# Fitting an antibody to a helical surface of an ANR family regulator

A protein surface that mixes nonpolar and charged side chains poses a chemical problem: a binder has to shield the former from water without leaving the latter buried and unpaired. Here that surface was a largely helical site on an ANR family transcriptional regulator from Enterobacter asburiae, and the binder was an antibody Fv. All structures and binding effects described here were predicted by computation, and none was measured.

Target sequence: MTAERRGLGKEAEERYIMMATKAAELERSGEYCSAAKAWRHDALFALHQKNEVWAESRAVLCSYRVPVERGSST

Starting Fv: VH: EVQLVESGGGLVQPGGSLRLSCEASEITLSLYVMNWVRQAPGKGLEWVSIIGPGGRTNYADSVKGRFTISRDNSKNTMYLQMNSLRAEDTAVYYCARQDPENGSTFWGQGTLVTVSS VL: QSVLTQPPSVSAAPGQKVTISCSGSSSNIADSDLSWYQQLPGTAPKLLIYDNDERPSGIPDRFSGSKSGTSATLGITGLQTGDEADYYCGTLDYILVRLVFGGGTKLTVL

Folding the sequences together gives this model.
Amino acid sequence: MTAERRGLGKEAEERYIMMATKAAELERSGEYCSAAKAWRHDALFALHQKNEVWAESRAVLCSYRVPVERGSST
Amino acid sequence: EVQLVESGGGLVQPGGSLRLSCEASEITLSLYVMNWVRQAPGKGLEWVSIIGPGGRTNYADSVKGRFTISRDNSKNTMYLQMNSLRAEDTAVYYCARQDPENGSTFWGQGTLVTVSS
Amino acid sequence: QSVLTQPPSVSAAPGQKVTISCSGSSSNIADSDLSWYQQLPGTAPKLLIYDNDERPSGIPDRFSGSKSGTSATLGITGLQTGDEADYYCGTLDYILVRLVFGGGTKLTVL
Repeated sequence: MTAERRGLGKEAEERYIMMATKAAELERSGEYCSAAKAWRHDALFALHQKNEVWAESRAVLCSYRVPVERGSST
Repeated sequence: EVQLVESGGGLVQPGGSLRLSCEASEITLSLYVMNWVRQAPGKGLEWVSIIGPGGRTNYADSVKGRFTISRDNSKNTMYLQMNSLRAEDTAVYYCARQDPENGSTFWGQGTLVTVSS
Repeated sequence: QSVLTQPPSVSAAPGQKVTISCSGSSSNIADSDLSWYQQLPGTAPKLLIYDNDERPSGIPDRFSGSKSGTSATLGITGLQTGDEADYYCGTLDYILVRLVFGGGTKLTVL
């Protein structure tokens, strides 16, 4: 059970990665409203603070996705 | 098999306090999103509180400032501290595990809280 | 507290089909994943449908879900007397970080 507790932490990490993969696919396909929702869901289920912060950052970016003004970007 | 067992319910006077417990078996509680959901006699389900694996919490407006969700990882147990209890808090209280892809897939049997003078 | 609206009751005979509706808003239905729960008399709720139309392992395919716009539907075919229960829709609002339940629908099988 104790060694499996470490394995259970790995399982939760793998679930986060699966959920983050779904969110990233929505983002890549331009489904920004759905992607933002998926990233917020992913942040809620994150085990680690760094993953929570990353997912929240992606959710914010997707929520405010606007065309970058041409000629002055980068 | 995953099991969730609530306890700590009972009869209490208005203004009193109770602490509910939800003990899990076969899973490490702190790795999941967990909810408290209540049901007044003859009424529907009402969400009460949520706690995520990272410690993120939220509460229904009707209980904010009076109830506190927490967990003790060494006991694999989630708690609901209920203060300033009111008659409208009378309900069966369930703990439930929220899965990312499956909704609330595991529910405890519930524990009854009765707030009466 | 519920912003999800369900009919208070529905009934049908054994073998028939029934549908149970769940109406809400963009923030709690259109933009959120919706689940359905069965509560048999004297028992805890059980998950029937998640992610709008997916069945957990062990739930027979005569239970189905769908969602369109701000409305969702639970369909039950081949009704059995053991289906007599209360049924709830529910959503996890990921922006507000809260669950929302409908008021519940009592199914009577006559």

Residues are numbered sequentially along each chain, not by an antibody convention. Each trial altered the template, meaning the best design up to that point. The starting Fv had no reliably predicted binding position.

## CDR-H2 and the light-chain loops

In trial 1, heavy-chain G54D with light-chain L92Y ranked lower than the starting Fv. The substitutions put a carboxylate in CDR-H2 and a phenol ring in CDR-L3. Neither design docked convincingly, so no contact could explain the difference, and the template was unchanged.

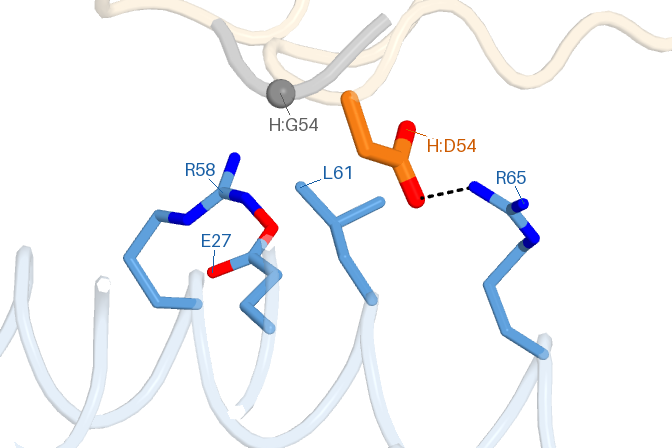
Heavy-chain G54D near target Glu27, Arg58, Leu61 and Arg65, with the old binder laid onto the new pose; close-ups show old side chains in gray, new ones in orange and target residues in blue. In every panel, a dashed line is a polar contact in that particular model; the text goes by what most predictions agree on, which may be fewer bonds.

Trial 2 combined heavy-chain R56F with light-chain S32D, and computed binding went up sharply. A defined complex emerged, in which heavy-chain Phe56 lay against target Leu44 and Glu52 while light-chain Asp32 formed a salt bridge with target Lys37. A ring beside a leucine and an acid beside a lysine were both sensible pairings, though their contributions could not be separated. This variant became the template.

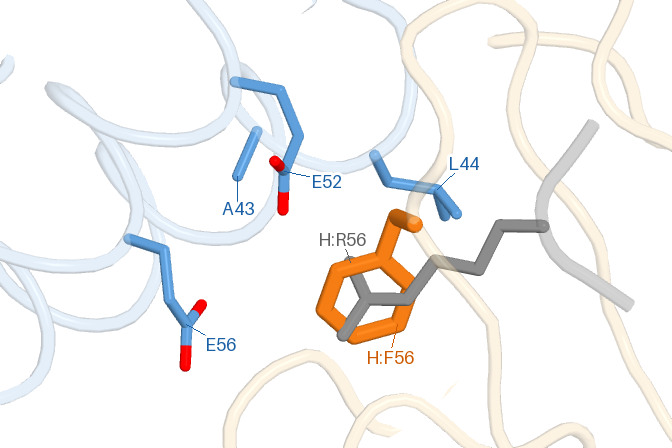
Heavy-chain R56F with target Ala43, Leu44, Glu52 and Glu56.

Heavy-chain T28W/P53F/G54T with light-chain V97W, in trial 3, ranked far worse and was discarded. In the template, heavy-chain Thr28 touched target Arg5, heavy-chain Pro53 rested on target Phe45 and Leu47, and heavy-chain Gly54 made a backbone-to-backbone hydrogen bond with target Ala46. Light-chain Val97 met target Arg40 and Leu44. Enlarging them all may have crowded the interface, as the variant had no dependable docking position.

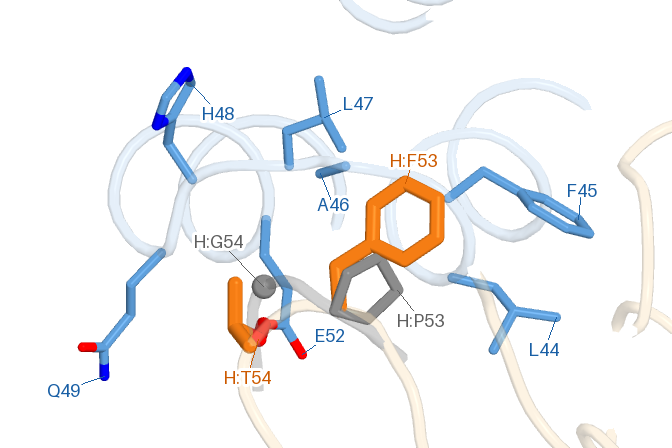
Heavy-chain G54T and P53F beside the target stretch from Leu44 to Gln49, and Glu52.

Trial 4, heavy-chain I50E with light-chain Y94L, underperformed badly in silico, and its placement on the target became uncertain. Heavy-chain Ile50 had touched target Leu44, and light-chain Tyr94 had covered target Lys37, His41 and Phe45. Burying a carboxylate against a leucine was a plausible cost, since a charge gives up favorable contact with water. Neither substitution was kept.

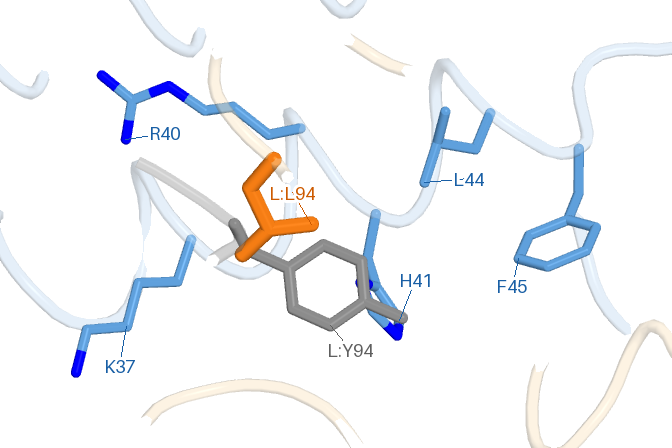
Light-chain Y94L with target Lys37, Arg40, His41, Leu44 and Phe45.

## Around target Leu47

For trial 5, heavy-chain L31M/P53W, the ranking was much lower, again without a credible complex. Heavy-chain Leu31 had contacted target Leu8 and Leu47. Methionine preserved that nonpolar character, whereas tryptophan replaced the compact ring of heavy-chain Pro53 with a far larger one. Crowding at target Phe45 and Leu47 seemed the likelier explanation, and the template stood.

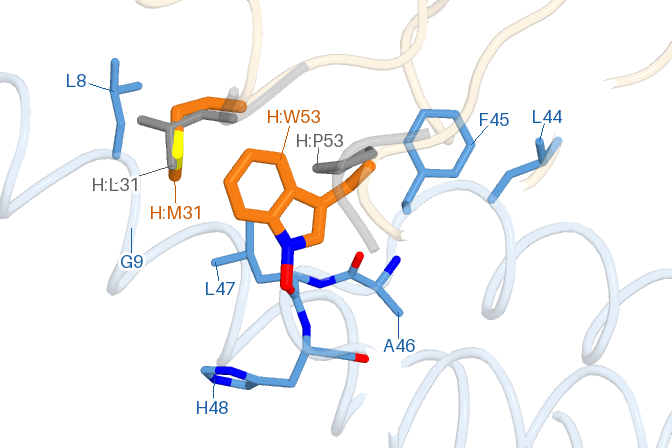
Heavy-chain P53W and L31M with target Leu8, Gly9 and the stretch from Leu44 to His48.

Trial 6 paired heavy-chain G54V with light-chain Y94A and ranked about level with the template, which was retained. Heavy-chain Val54 traded the backbone bond to target Ala46 for packing on target Leu47, His48 and Glu52. Light-chain Ala94 only grazed the helix that tyrosine had covered. Heavy-chain Gln98 settled onto target Phe45, while light-chain Ile95 and Val97 lost interactions with target Arg40. Gains and losses may have cancelled.

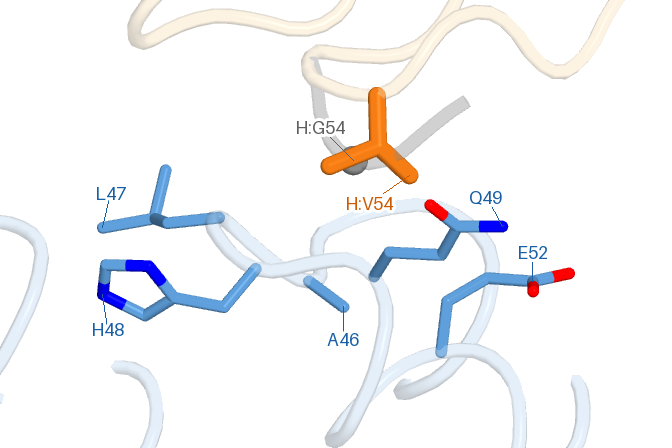
Heavy-chain G54V with target Ala46, Leu47, His48, Gln49 and Glu52.

In trial 7, heavy-chain L31Y/G54A/Q98S with light-chain Y94L outperformed the template in silico and replaced it. Heavy-chain Tyr31 kept leucine's contacts and spread onto target Gly9 and Ala12, whose small size leaves room for a ring. Heavy-chain Ala54 preserved the bond to target Ala46 and added packing on target His48, while heavy-chain Ser98, like the glutamine, only brushed target Phe45.

Light-chain Leu94 held target Lys37 and His41 but released Phe45, and light-chain Leu92 reached target Leu44. No single substitution could be credited, but the presence of light-chain Y94L here pointed toward heavy-chain I50E as the liability in trial 4.

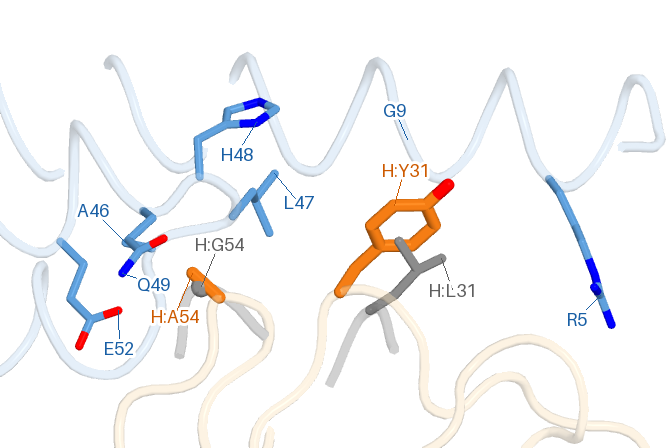
Heavy-chain L31Y and G54A with target Arg5, Gly9, Ala46, Leu47, His48 and Glu52.

With heavy-chain P53L/A54L in trial 8, computed binding went down. Heavy-chain Leu53 kept proline's packing partners and added a backbone hydrogen bond with target Leu44. Heavy-chain Leu54 touched more of the target but, like valine before it, lost the bond to target Ala46. Light-chain Leu92 also left target Leu44. Extra bulk perhaps shifted the loop unfavorably, and the pair was dropped.

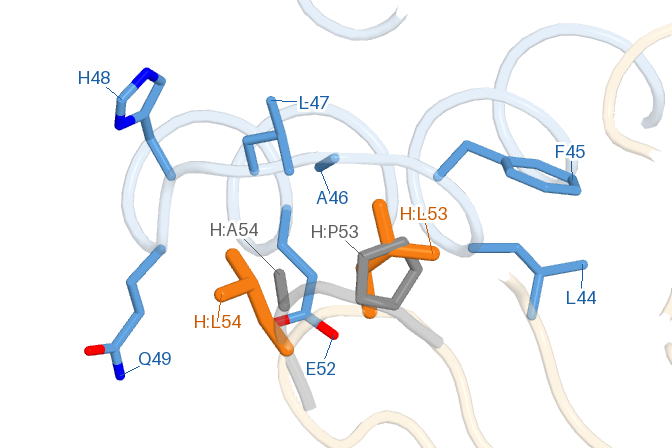
Heavy-chain A54L and P53L beside the target stretch from Leu44 to Gln49, and Glu52.

## CDR-H3 and the loops around it

Trial 9, heavy-chain P53A/P100L, ranked far below the template and was set aside. Heavy-chain Ala53 still packed on target Phe45 and Leu47 and gained a backbone bond with target Leu44. The visible damage was in CDR-H3. Heavy-chain Pro100 had packed on target Arg15, Met19 and Phe45, with a backbone hydrogen bond to target His41, whereas leucine merely skimmed His41 and Phe45. Proline restricts the backbone and may have held this loop in a fitting shape.

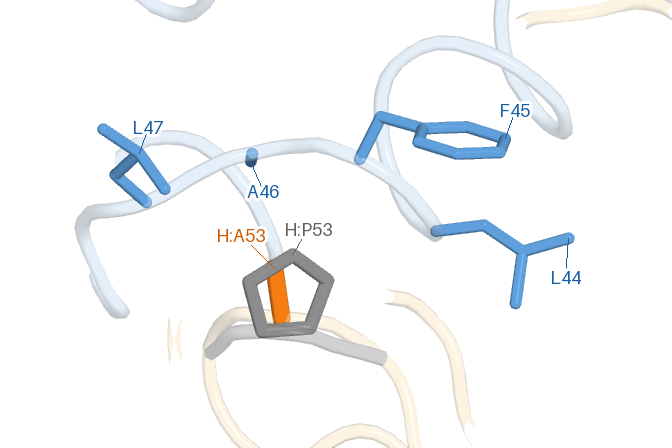
Heavy-chain P53A with target Leu44, Phe45, Ala46 and Leu47.

Heavy-chain S98G/P100F lowered computed binding steeply in trial 10. Neither new residue kept a persistent contact with the target, and heavy-chain Tyr31 lost target Leu47. Adding a flexible glycine while removing a proline could have loosened CDR-H3, and the phenyl ring may not have fitted. The template remained.

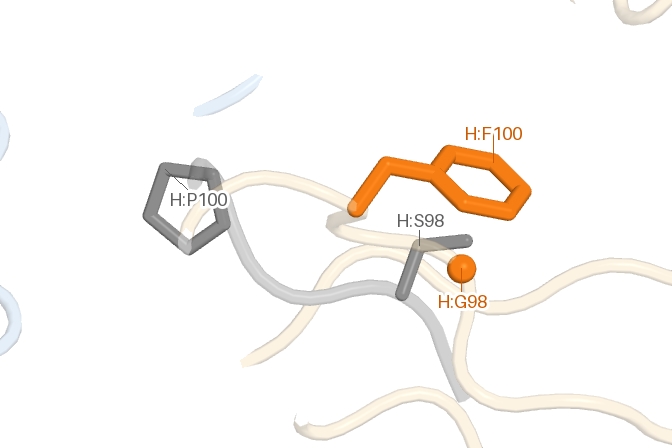
Heavy-chain P100F and S98G, with the old binder laid onto the new pose and no target residue near enough to draw.

Trial 11 introduced heavy-chain Y31F and light-chain L92F, which together ranked worse and were not kept. Heavy-chain Phe31 retained all of tyrosine's partners and added target Arg5, and light-chain Phe92 met target Leu44 as leucine had. The contacts did not explain the decline.

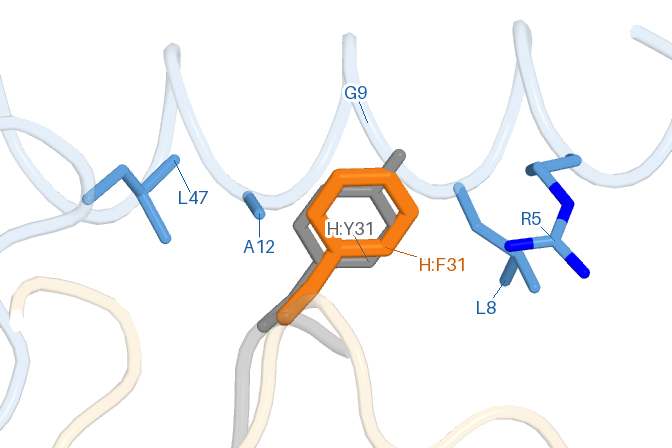
Heavy-chain Y31F with target Arg5, Leu8, Gly9, Ala12 and Leu47.

In trial 12, heavy-chain G52S/F56S ranked higher and became the template. Heavy-chain Ser52 packed on target Leu44, which glycine had hardly reached. Heavy-chain Ser56 gave up the ring's packing and hydrogen-bonded to target Glu52, previously bonded through the backbone. A hydroxyl plausibly suited that carboxylate better than a phenyl ring did.

Elsewhere, heavy-chain Tyr31 gained a backbone bond to target Arg15, and light-chain Leu92 reached target Phe45. Heavy-chain Ile50 left target Leu44, and light-chain Asp32 and Ile95 left target Lys37. The side-chain contacts introduced in trial 2 were therefore dispensable in this setting.

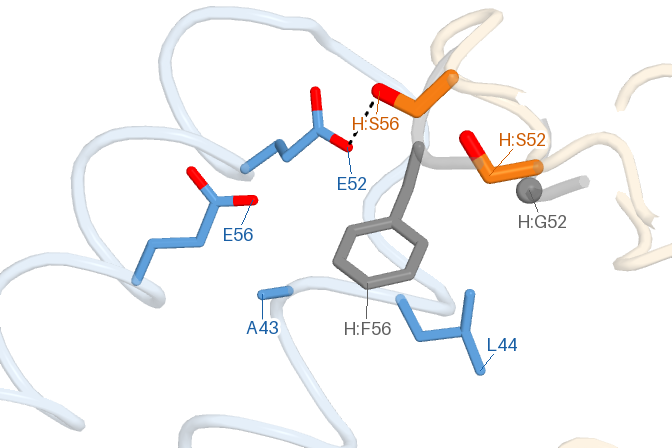
Heavy-chain F56S and G52S with target Ala43, Leu44, Glu52 and Glu56.

Trial 13, heavy-chain D99K/P100A, underperformed in silico and left the template in place. Heavy-chain Lys99, like aspartate, scarcely touched target Phe45. Heavy-chain Ala100 kept the interactions with target His41 and Phe45 but lost target Arg15, as did the backbone of heavy-chain Tyr31. A new salt bridge from heavy-chain Glu101 to that arginine apparently did not compensate. The charge reversal nearby may also have been costly.

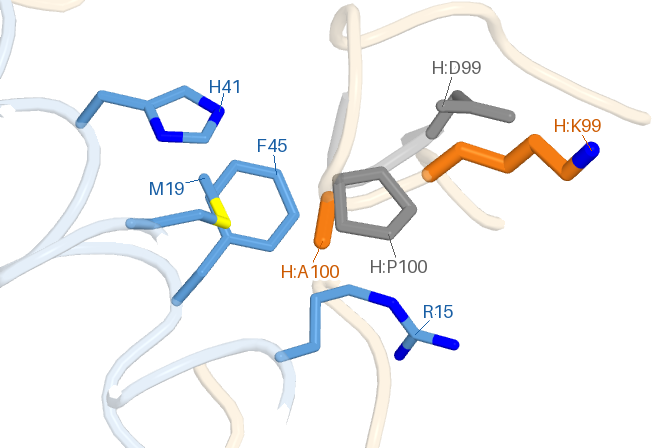
Heavy-chain P100A and D99K with target Arg15, Met19, His41 and Phe45.

## CDR-H1 and the flanks of target Phe45

Computed binding was essentially unchanged by heavy-chain I27W/Y31I in trial 14, so the template stayed. Heavy-chain Ile27 had only grazed target Leu8, and tryptophan found no lasting partner. Heavy-chain Ile31 lost target Leu8 and Gly9 but kept Ala12, Leu47 and the backbone bond to Arg15. An aromatic ring thus seemed optional here.

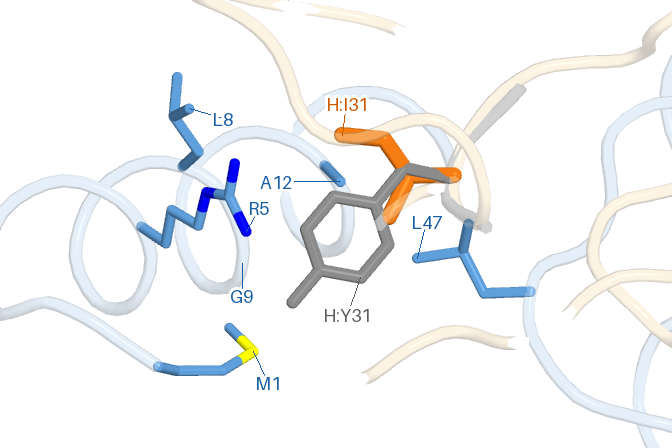
Heavy-chain Y31I with target Met1, Arg5, Leu8, Gly9, Ala12 and Leu47.

Heavy-chain P100R with light-chain L92V, trial 15, ranked lower and was not adopted. Heavy-chain Arg100 kept proline's contacts and added a hydrogen bond to the backbone of target Ala12. Heavy-chain Glu101 again paired with target Arg15 as heavy-chain Tyr31 lost its bond there. The shorter light-chain Val92 left target Phe45 and hardly reached Leu44. Either that lost packing or placing arginine beside arginine could have outweighed the gains.

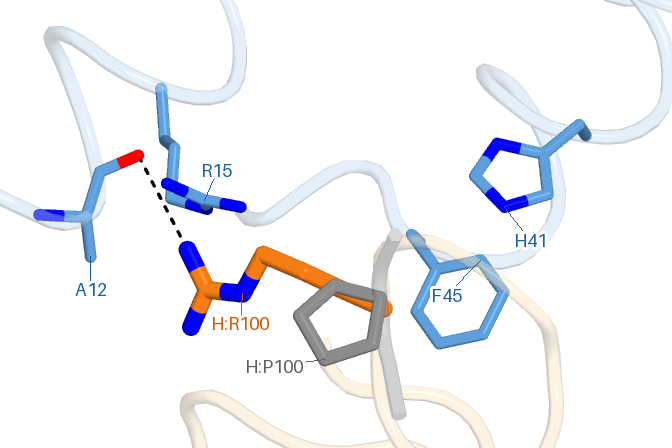
Heavy-chain P100R with target Ala12, Arg15, His41 and Phe45.

In trial 16, heavy-chain P53D with light-chain D31E ranked much worse, gave no trustworthy complex and was discarded. Aspartate put a charge where proline had met nonpolar target Phe45 and Leu47, a likely penalty. Light-chain Asp31 had bonded to target Lys37 through its backbone, which glutamate could in principle also do.

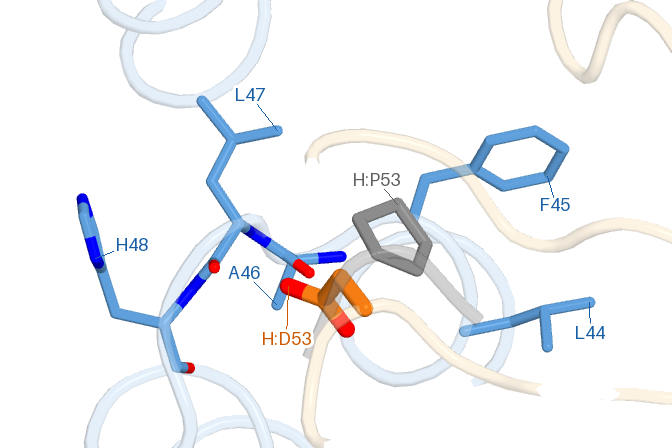
Heavy-chain P53D, laid onto the earlier design's pose, with the target stretch from Leu44 to His48.

Trial 17 made heavy-chain Y32P/S56L, and computed binding fell a long way. Heavy-chain Leu56 lost serine's hydrogen bond to target Glu52 and barely met that residue or target Leu44. Heavy-chain Pro32 lost tyrosine's faint contact with target Arg15 and may have distorted CDR-H1, since the bond from neighboring Tyr31 also vanished. The template was kept.

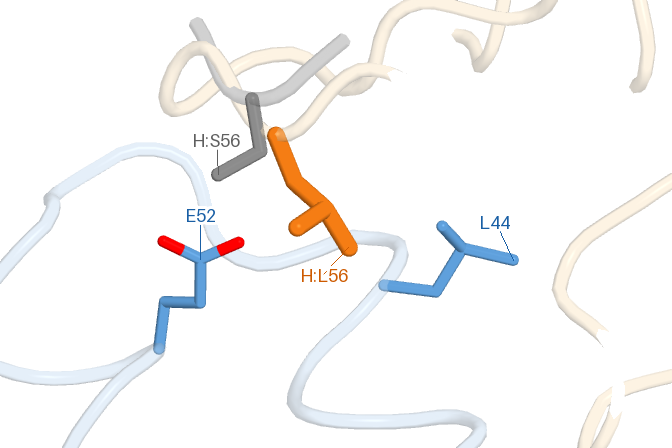
Heavy-chain S56L with target Leu44 and Glu52.

Heavy-chain V33I with light-chain L94V, in trial 18, ranked far lower and was not carried forward. Heavy-chain Val33 had touched both target Leu44 and Phe45, but isoleucine kept only Leu44. Light-chain Val94 added target Lys37 and Leu44 to leucine's contact with His41, and the light-chain Asp32 salt bridge returned. The larger isoleucine may have disturbed a close fit, though the contacts hardly accounted for so large a drop.

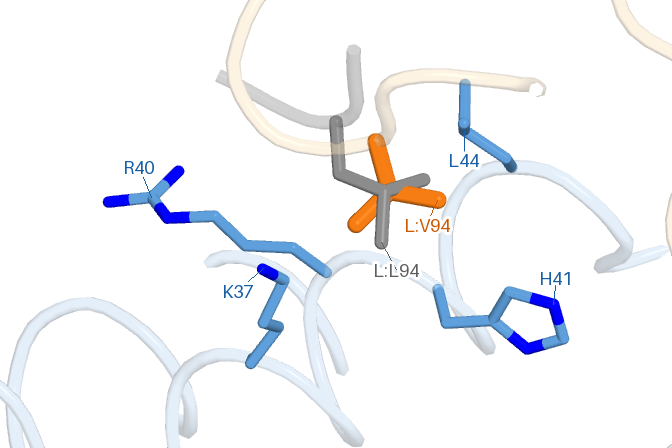
Light-chain L94V with target Lys37, Arg40, His41 and Leu44.

## The resulting interface

The best design came from trial 12 and carried heavy-chain L31Y/G52S/G54A/R56S/Q98S and light-chain S32D/Y94L. It ranked far above the starting Fv, with a moderately confident predicted interface.

Final Fv: VH: EVQLVESGGGLVQPGGSLRLSCEASEITLSYYVMNWVRQAPGKGLEWVSIISPAGSTNYADSVKGRFTISRDNSKNTMYLQMNSLRAEDTAVYYCARSDPENGSTFWGQGTLVTVSS VL: QSVLTQPPSVSAAPGQKVTISCSGSSSNIADDDLSWYQQLPGTAPKLLIYDNDERPSGIPDRFSGSKSGTSATLGITGLQTGDEADYYCGTLDLILVRLVFGGGTKLTVL

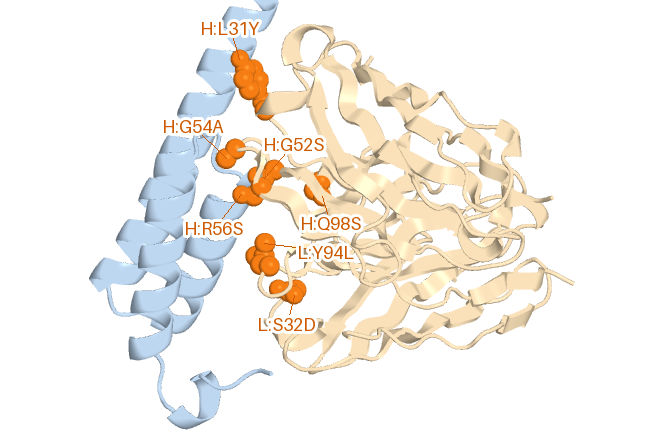
The whole final complex, with the target in pale blue, the binder in pale orange and side chains that differ from the start as orange spheres.

## What this target wants from a binder

The predictions favored covering target Leu44, Phe45 and Leu47 with small or medium uncharged side chains: heavy-chain Val33, Ser52, Pro53 and Ser98, and light-chain Leu92. Heavy-chain Pro100 joined target Phe45 to His41 and Arg15. Every variant that replaced either proline ranked lower, although each carried other substitutions too.

At the rim, the predictions favored heavy-chain Ala54, small enough to keep the backbone bond with target Ala46, and the hydroxyl of heavy-chain Ser56 facing target Glu52. Heavy-chain position 31 suited tyrosine or isoleucine against target Ala12 and Leu47. Light-chain Asp31, Leu94 and Ile95 completed the interface at target Lys37, His41 and Arg40, respectively.

The changes to avoid, on this computed evidence, were acids or large rings pushed against the nonpolar center, and substitutions likely to reshape CDR-H1 or CDR-H3. Extra contacts, even salt bridges, did not reliably raise predicted binding.